# Mutating a minibinder against a DUF7264 domain-containing protein

The target was a DUF7264 domain-containing protein from Mycobacteriales.

Target sequence: MGYPTWRGDAPTRDITIYKGEDIKISGQLSRVVRDTNGAIVRDSSGRPQREPWVPPEGTEMYFVAYHKDASPDTKIPVSLDEHKFSTHIETTVAATIGDGDEFWLYIKTPDTPNGNPTVISTGTVSRRDPHGVQL

Starting minibinder sequence: GPSEKLKEANALYDAFQNGEEDVRKNPKKYLKIFKELLDELEKIKSLLSKDQKLLLKEYQLDFYFIAIAYAAGIKPENIFFVSFPGSPDDLQ

Modelled complex:
Amino acid sequence: MGYPTWRGDAPTRDITIYKGEDIKISGQLSRVVRDTNGAIVRDSSGRPQREPWVPPEGTEMYFVAYHKDASPDTKIPVSLDEHKFSTHIETTVAATIGDGDEFWLYIKTPDTPNGNPTVISTGTVSRRDPHGVQL
Amino acid sequence: GPSEKLKEANALYDAFQNGEEDVRKNPKKYLKIFKELLDELEKIKSLLSKDQKLLLKEYQLDFYFIAIAYAAGIKPENIFFVSFPGSPDDLQ
């Protein structure tokens, strides 16, 4: 059994890191609105409506930096506050993330089969350093 | 016609969101069907309204998220979407 290779199908969110800066990322979780019968509620234009989704208690979110130079992966916790998530990566950690590293967002809910996380965003890191030289 | 293809797209979206058994077990099959519908609708995009074009863009993203969720064993009641600042999903 293989999981689909959805890595190229997952939303891409590339990240630019500037020398000396912290990294701040935030976002939201949502789901479609359903009526009491479970039917999807659509607006007058036929679009499914969305509402904030608060994941089950015990849900974890985190980024992983996969380093091009094969150094050990860097796991970065992501804070959940109801339907909102955020992370703040201090410059000392941000400096360890290299140009061309992969930067993936994961979610893990308590009912995930086998306790495995789900990839919900992928991306590549580009570093911008003074004088155009990448460190 | 365009109204019939849009009805097919809506039905497929509902089947994805509701987690119908064949969709949950074979999400790649249904993504392919959706892509074929999109290709046909692209040929007649001049006949689509602005709202219909936006709906199809939203569907394309949603189908990928849902298919990934089912491949990872997520139950239909736990289907969700992720949005970042400045994306269309955050403009509420």

All structures and binding changes described here were predicted by a computational model, and none was measured.

## 1. Asn18His and Phe84His

With Asn18His and Phe84His in the binder, predicted affinity fell relative to the starting design, which remained the parent sequence for further mutations. Asn18, in helix 1, had hydrogen-bonded to target Arg34, while the loop residue Phe84 had rested against target Ile25, Phe85, Leu105 and Ser121. The variant could not be placed on the target with confidence. Histidine may suit that largely nonpolar patch less well, but the effects of the two mutations could not be separated.

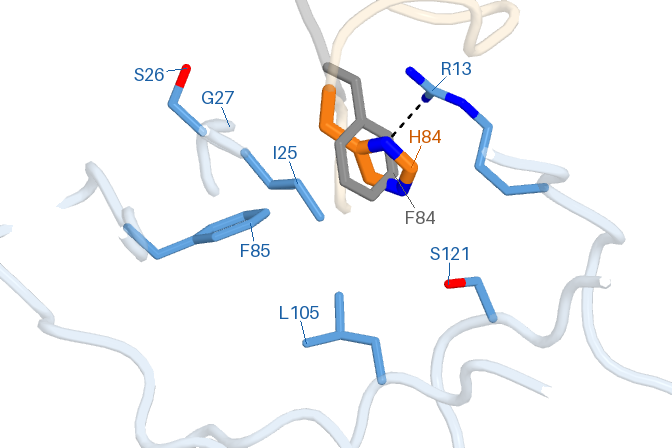
Phe84His near target Ile25, Phe85, Leu105 and Ser121, with the old side chain in gray, the new one in orange and target residues in blue. The close-ups each come from a single predicted structure, whose polar contacts are dashed; the discussion ignores those that don't recur across predictions.

## 2. Phe81Val

Once Phe81Val was made, the predicted interaction was about as strong as before, and the parent sequence was kept. This position in the binder's strand paired with target Ser30 through backbone hydrogen bonding. Valine preserved the pairing and the contact with target Arg50, trading side-chain contact with Arg31 for Ser30 as the pose shifted. Its branched side chain favors strands, which may explain why it could replace the ring.

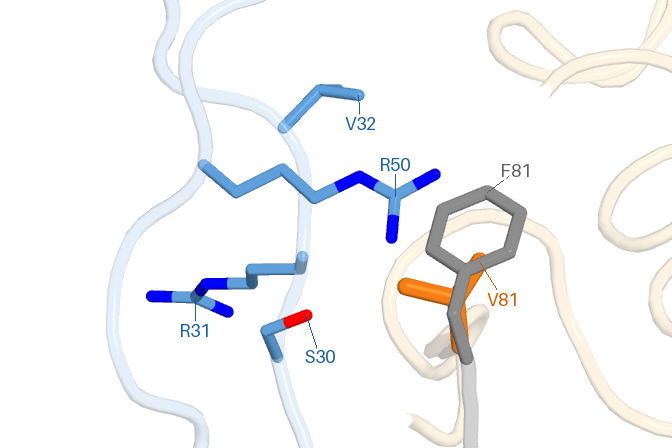
Phe81Val beside target Ser30, Arg31, Val32 and Arg50.

## 3. Asn10Gln

Per the model, Asn10Gln left affinity essentially unaltered, and it was not carried forward. Both amides lay against target Arg42 from helix 1 of the binder. The pose shifted, but glutamine's extra methylene found no new partner.

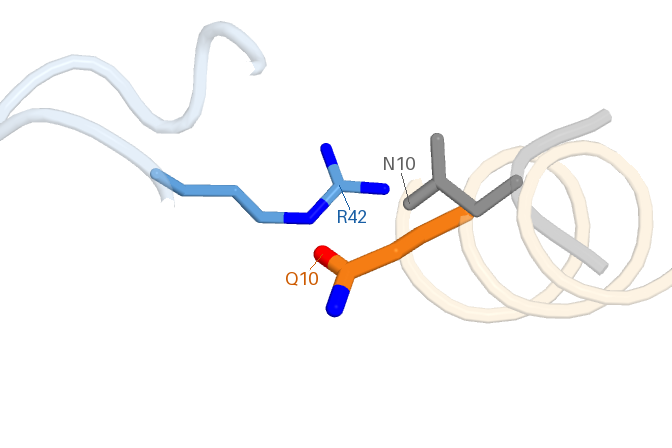
Asn10Gln beside target Arg42.

## 4. Tyr13Leu

The Tyr13Leu variant was predicted to bind much more loosely and was discarded. From helix 1, Tyr13 had covered Ile40 and Pro48 in a loop of the target; with leucine, the model found no reliable binding arrangement. Aromatic rings stack well against proline, and the shorter, branched leucine probably could not span the same surface. Hydrophobicity alone appeared insufficient here.

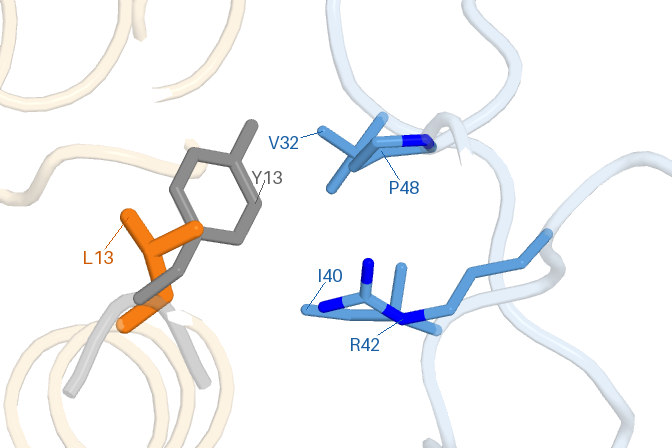
Tyr13Leu, overlaid on the parent's pose, near target Val32, Ile40, Arg42 and Pro48.

## 5. Asp51Trp and Tyr59Phe

When Asp51Trp and Tyr59Phe were introduced into helix 4, the modelled complex was weaker, so both were dropped. Asp51 had hydrogen-bonded to target Ser45, whereas tryptophan only grazed target Arg47. Tyr59 had hydrogen-bonded to target Arg42 and leaned on Pro48; phenylalanine, lacking the hydroxyl, made only faint contact with either. The pose also shifted. Losing these polar attachments to the target loop plausibly caused the decline, although neither mutation was tested alone.

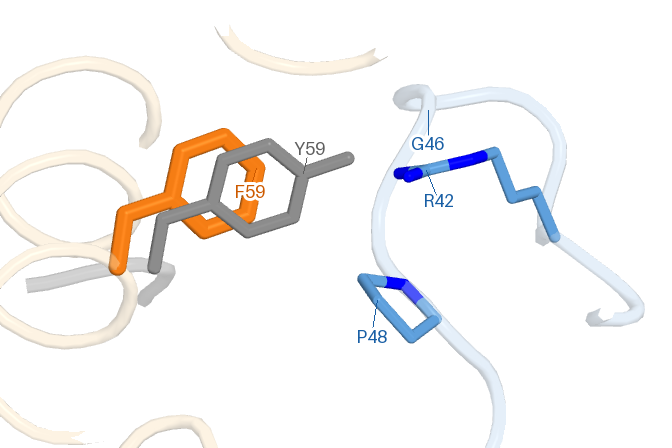
Tyr59Phe beside target Arg42, Gly46 and Pro48.

## 6. Gln17Leu and Arg24Glu

With Gln17Leu and Arg24Glu, predicted affinity rose greatly, and this design became the parent sequence. In helix 1, Leu17 kept glutamine's contacts with target Val32 and Ile40 and its backbone hydrogen bond to Arg34. Position 24, in helix 2, had no persistent target contact before or after.

The new contacts arose in binder helix 4: Tyr64 hydrogen-bonded to the backbone of target Val119, Phe65 met target Ile120, and Ile68 met target Thr118. Leucine should suit its nonpolar neighbors better than an amide, and the charge reversal may have acted indirectly, but neither mutation could be credited alone.

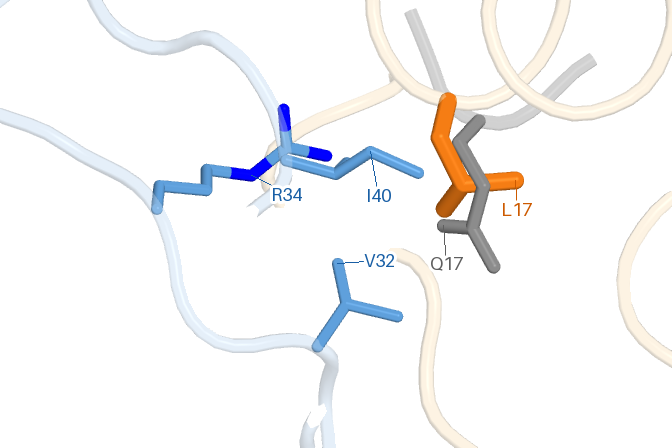
Gln17Leu beside target Val32, Arg34 and Ile40.

## 7. Leu55Asp and Phe63Arg

Once Leu55Asp and Phe63Arg were made in helix 4, the predicted interaction was severely undermined, and the pair was discarded. Leu55 had lain against target Arg47, and Phe63 had only brushed target Trp6, Arg7 and Gly8. No dependable pose emerged for the variant. Replacing hydrophobic residues with charged ones may have disturbed the interface or the binder's own packing; aspartate is also a poor helix former.

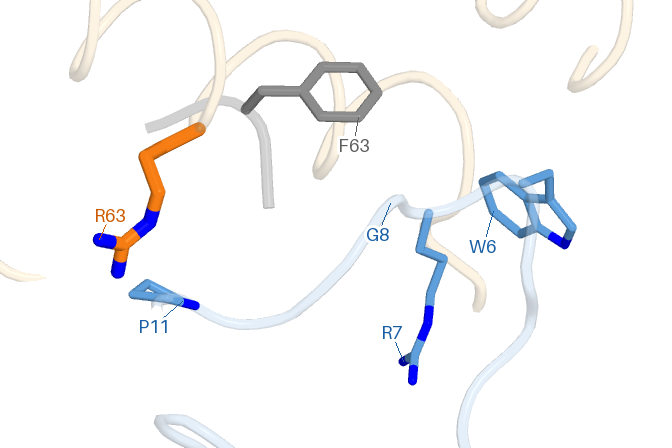
Phe63Arg, overlaid on the parent's pose, near target Trp6, Arg7, Gly8 and Pro11.

## 8. Lys28Glu

Per the model, Lys28Glu did not appreciably alter affinity, and the parent sequence stood. Lysine and glutamate at this helix 3 position both touched target Trp6. The contact probably relied on the methylene groups they share more than on the terminal charge.

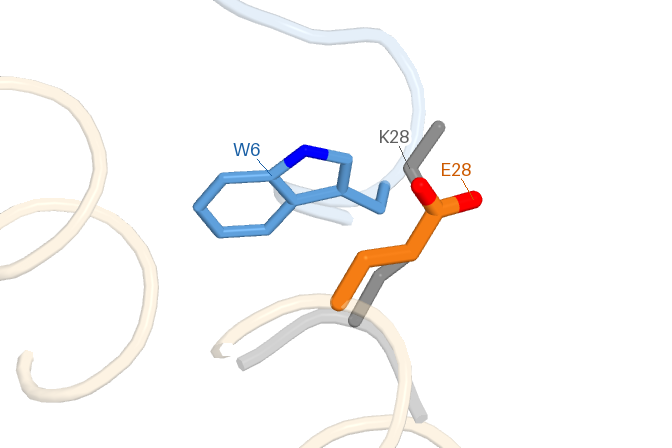
Lys28Glu beside target Trp6.

## 9. Pro2Val

The Pro2Val variant was predicted to bind as before and was not retained. Neither residue, at the start of helix 1, made lasting contact with the target. Elsewhere, binder Pro27 and Tyr70 reached target Trp6 and binder Phe81 reached target Val32, without evident benefit.

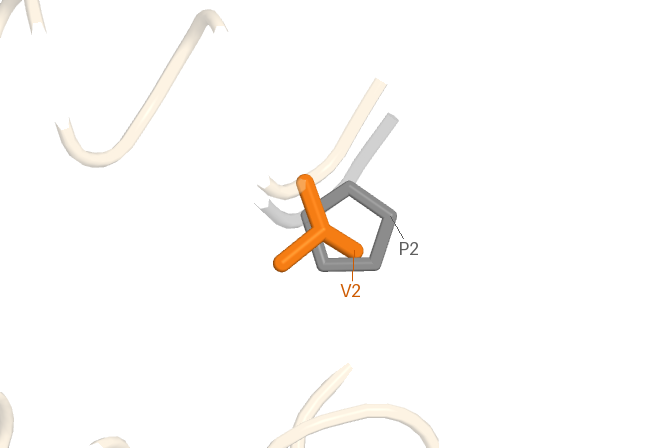
Pro2Val, with no target residue close enough to be drawn.

## 10. Phe80Leu

When Phe80Leu was introduced, the modelled complex was weaker, so phenylalanine stayed. From the loop preceding the binder's strand, Phe80 had contacted target Trp53, Ile107 and Ile120. Leucine reached Trp53 and Ile107 but not Ile120. Helix 4 also changed partners: binder Tyr64 and Phe65 gained target Thr12, but Tyr64 lost its bond to target Val119, and Phe65 left target Pro11 and Ile120. The larger ring probably filled this hydrophobic site more completely.

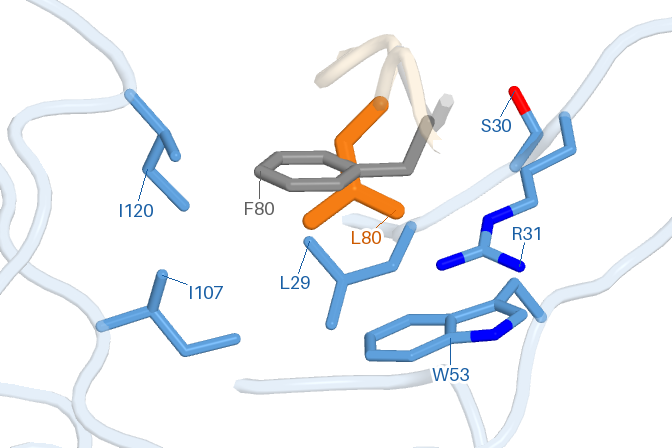
Phe80Leu among target Leu29, Trp53, Ile107 and Ile120.

## 11. Tyr59His and Phe84Trp

With Tyr59His and Phe84Trp, predicted affinity fell sharply, and neither was kept. Binder Tyr59 had hydrogen-bonded to target Arg42 and rested on Pro48, while binder Phe84 had touched target Arg13, Phe85, Leu105 and Ser121. The variant's placement was too uncertain to assign new contacts. Histidine may have been too short to replace tyrosine, tryptophan may have been too bulky, or both.

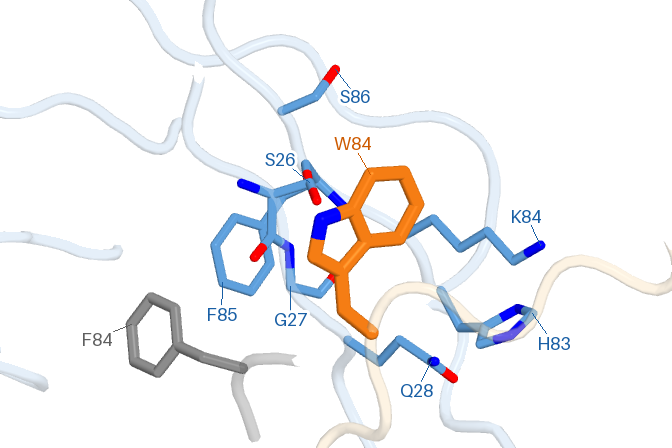
Phe84Trp, overlaid on the parent's pose, near target Ser26, Gly27, Gln28, His83 and Phe85.

## 12. Ala67Gln

Once Ala67Gln was made, the predicted interaction was preserved, and the parent sequence was unchanged. Alanine in helix 4 had touched target Arg7; glutamine instead met target Gly8 and hydrogen-bonded to its backbone. However, binder Tyr64 lost its bond to target Val119, and binder Phe65 left target Ile120. The gains and losses may have cancelled.

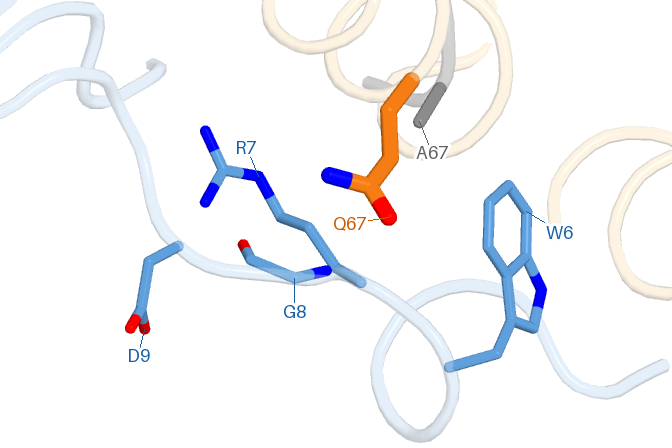
Ala67Gln beside target Trp6, Arg7, Gly8 and Asp9.

## 13. Asn18His and Ala71Val

Per the model, Asn18His with Ala71Val left affinity about the same, and the pair was not adopted. Asn18 had only skimmed the target, whereas histidine settled against target Ala39 and Ile40 and hydrogen-bonded to the Ile40 backbone. In helix 4, valine firmed up alanine's marginal contact with target Trp6. Closer local contact thus brought no overall gain. His18 was tolerated here, hinting that it was not solely responsible for the decline in design 1, although the parent sequence differed.

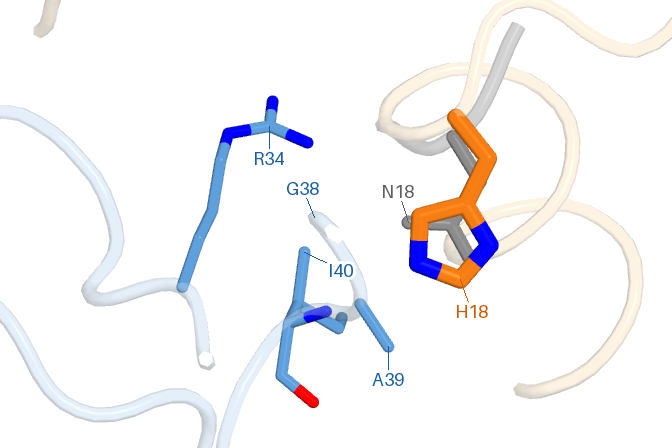
Asn18His beside target Arg34, Gly38, Ala39 and Ile40.

## 14. Phe84Gln

The Phe84Gln variant was predicted to bind much as before and was not carried forward. Glutamine retained contact with target Phe85, lost Leu105 and Ser121, and formed a backbone hydrogen bond to target Arg13. That bond may have offset the reduced packing. Position 84 therefore did not appear to require an aromatic or even a nonpolar residue, so lost hydrophobicity was an incomplete explanation for design 1.

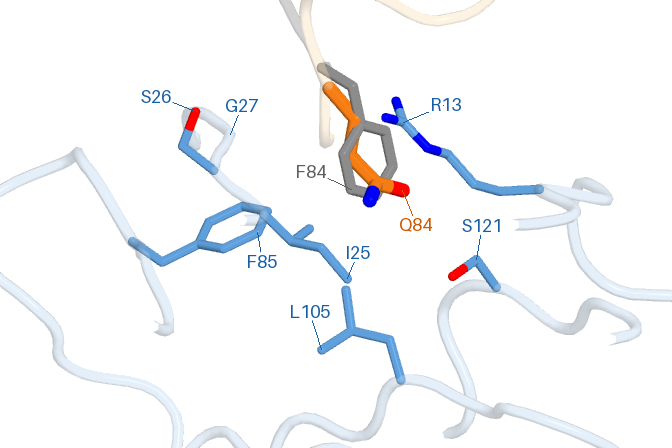
Phe84Gln near target Arg13, Phe85, Leu105 and Ser121.

## 15. Phe81Ala

When Phe81Ala was introduced, the modelled complex was far weaker, and the mutation was discarded. Phe81 had paired with the backbone of target Ser30 and lain against Arg50. Alanine lost the pairing and made only glancing contact with target Gln28, Leu29, Ser30 and Arg50. Since valine had been tolerated in the earlier parent sequence, the position seemed to need moderate bulk and a preference for strand conformation, neither of which alanine supplies.

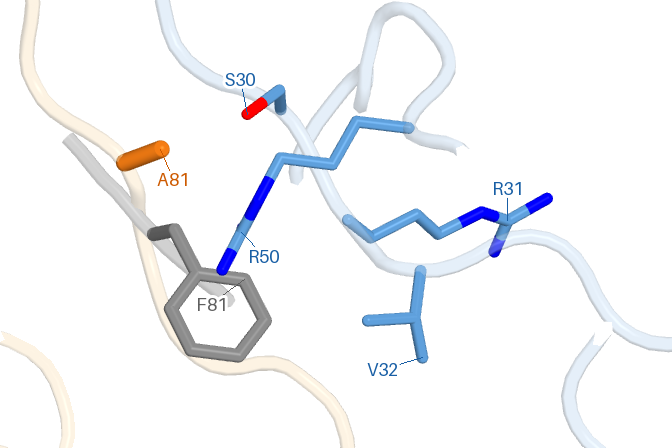
Phe81Ala beside target Ser30, Arg31, Val32 and Arg50.

## 16. Ser87Asp

With Ser87Asp, predicted affinity increased, and this design became the parent sequence. Serine in the binder's C-terminal loop had no stable target partner, but aspartate formed a salt bridge with target Arg13. Neighboring binder Pro88 gained a backbone hydrogen bond to target Arg47, and binder Pro27 and Leu61 reached target Trp6 and Pro11, respectively. The charge pair probably helped anchor the loop, outweighing lost contacts with target Thr118, Val119 and Ile120.

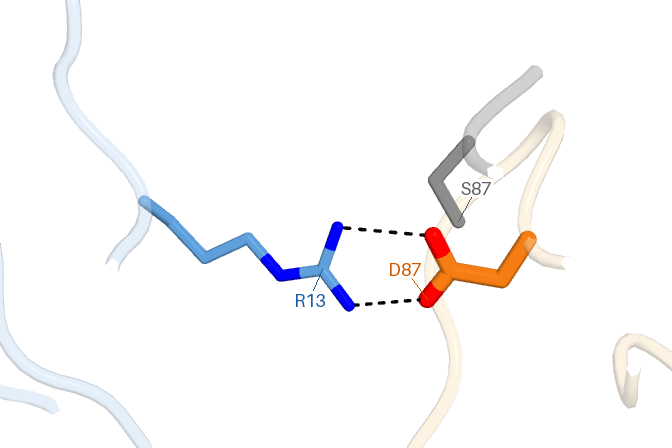
Ser87Asp beside target Arg13.

## 17. Phe65Tyr and Ala72Lys

Once Phe65Tyr and Ala72Lys were made in helix 4, the predicted interaction was roughly preserved, and neither was retained. Phe65 had touched target Pro11; tyrosine instead lay against target Ile120 and hydrogen-bonded to its backbone. Lysine reached target Thr118, which alanine had scarcely contacted. These gains may have been offset by losses elsewhere, including the backbone hydrogen bond between binder Asn10 and target Arg42.

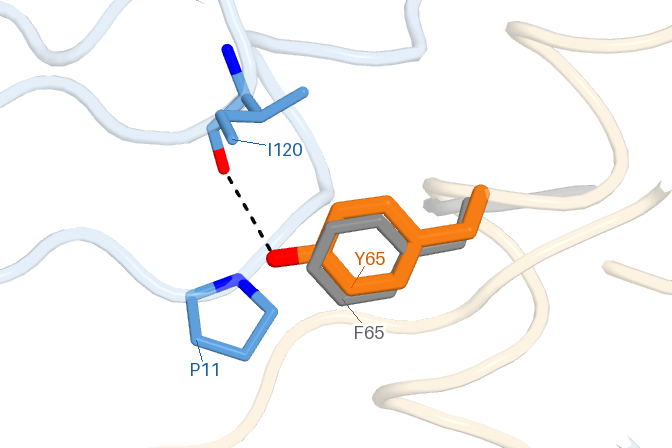
Phe65Tyr beside target Pro11 and Ile120.

## 18. Lys28Glu

Per the model, Lys28Glu in the Asp87-containing parent sequence did not alter affinity noticeably, and lysine was kept. Both residues again contacted target Trp6, supporting the inference that charge mattered little at this position.

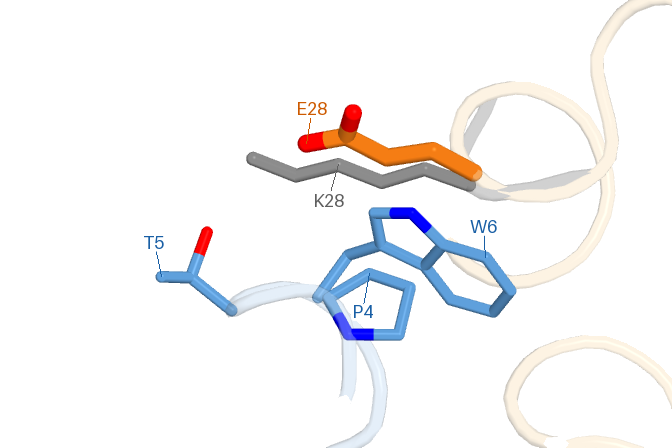
Lys28Glu beside target Pro4, Thr5 and Trp6.

## 19. Lys28Glu and Asp90Ala

The variant combining Lys28Glu with Asp90Ala was predicted to bind about as before and was not adopted. Binder Glu28 maintained contact with target Trp6. In the C-terminal loop, alanine removed Asp90's hydrogen bond to target Gln28, and binder Leu91 lost its backbone bond to the same residue. New hydrogen bonds, from binder Tyr13 to target Arg50 and binder Tyr64 to the target Val119 backbone, may have compensated.

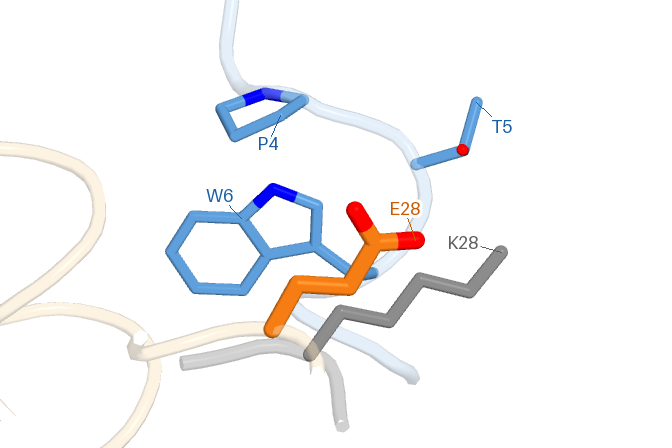
Lys28Glu beside target Pro4, Thr5 and Trp6.

## The final design and what the predictions favored

Design 16, carrying Gln17Leu, Arg24Glu and Ser87Asp, was the best overall. Its interface was modelled with confidence, and its predicted binding was far stronger than that of the starting design.

Final minibinder sequence: GPSEKLKEANALYDAFLNGEEDVEKNPKKYLKIFKELLDELEKIKSLLSKDQKLLLKEYQLDFYFIAIAYAAGIKPENIFFVSFPGDPDDLQ

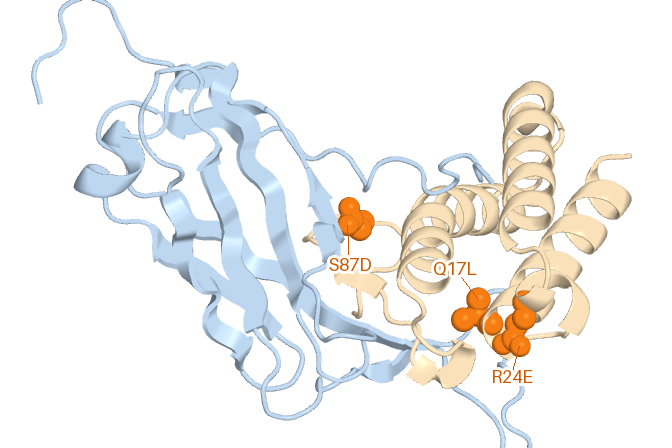
The final complex, with the target in pale blue, the binder in pale orange and side chains that differ from the start as orange spheres.

The predictions favored a binder strand paired through positions 81 and 83 with the backbone of target Ser30 and Gln28. Position 81 accepted phenylalanine or valine, and position 80 preferred phenylalanine against target Trp53 and Ile107. On the target loop bearing Ile40, Arg42 and Pro48, they favored the aromatic Tyr13 and, less certainly, the hydrogen-bonding Tyr59. Leu17 beside target Val32 and Ile40 accompanied the largest gain, but only together with Glu24.

Acidic side chains suited the target's arginines. Asp87 paired with Arg13 and was the only single mutation to improve predicted binding. The untested binder residues Asp14, Glu58 and Asp62 formed salt bridges with target Arg42, Arg47 and Arg50. Binder positions 2, 10, 18, 28, 67 and 90 tolerated change, as did position 84 to glutamine, and extra contacts around target Trp6 gave no clear benefit by themselves.

The predictions argued against leucine at 13 or 80 and alanine at 81. They also disfavored Asn18His with Phe84His, Asp51Trp with Tyr59Phe, Leu55Asp with Phe63Arg, and Tyr59His with Phe84Trp, although the responsible member of each pair remained unresolved.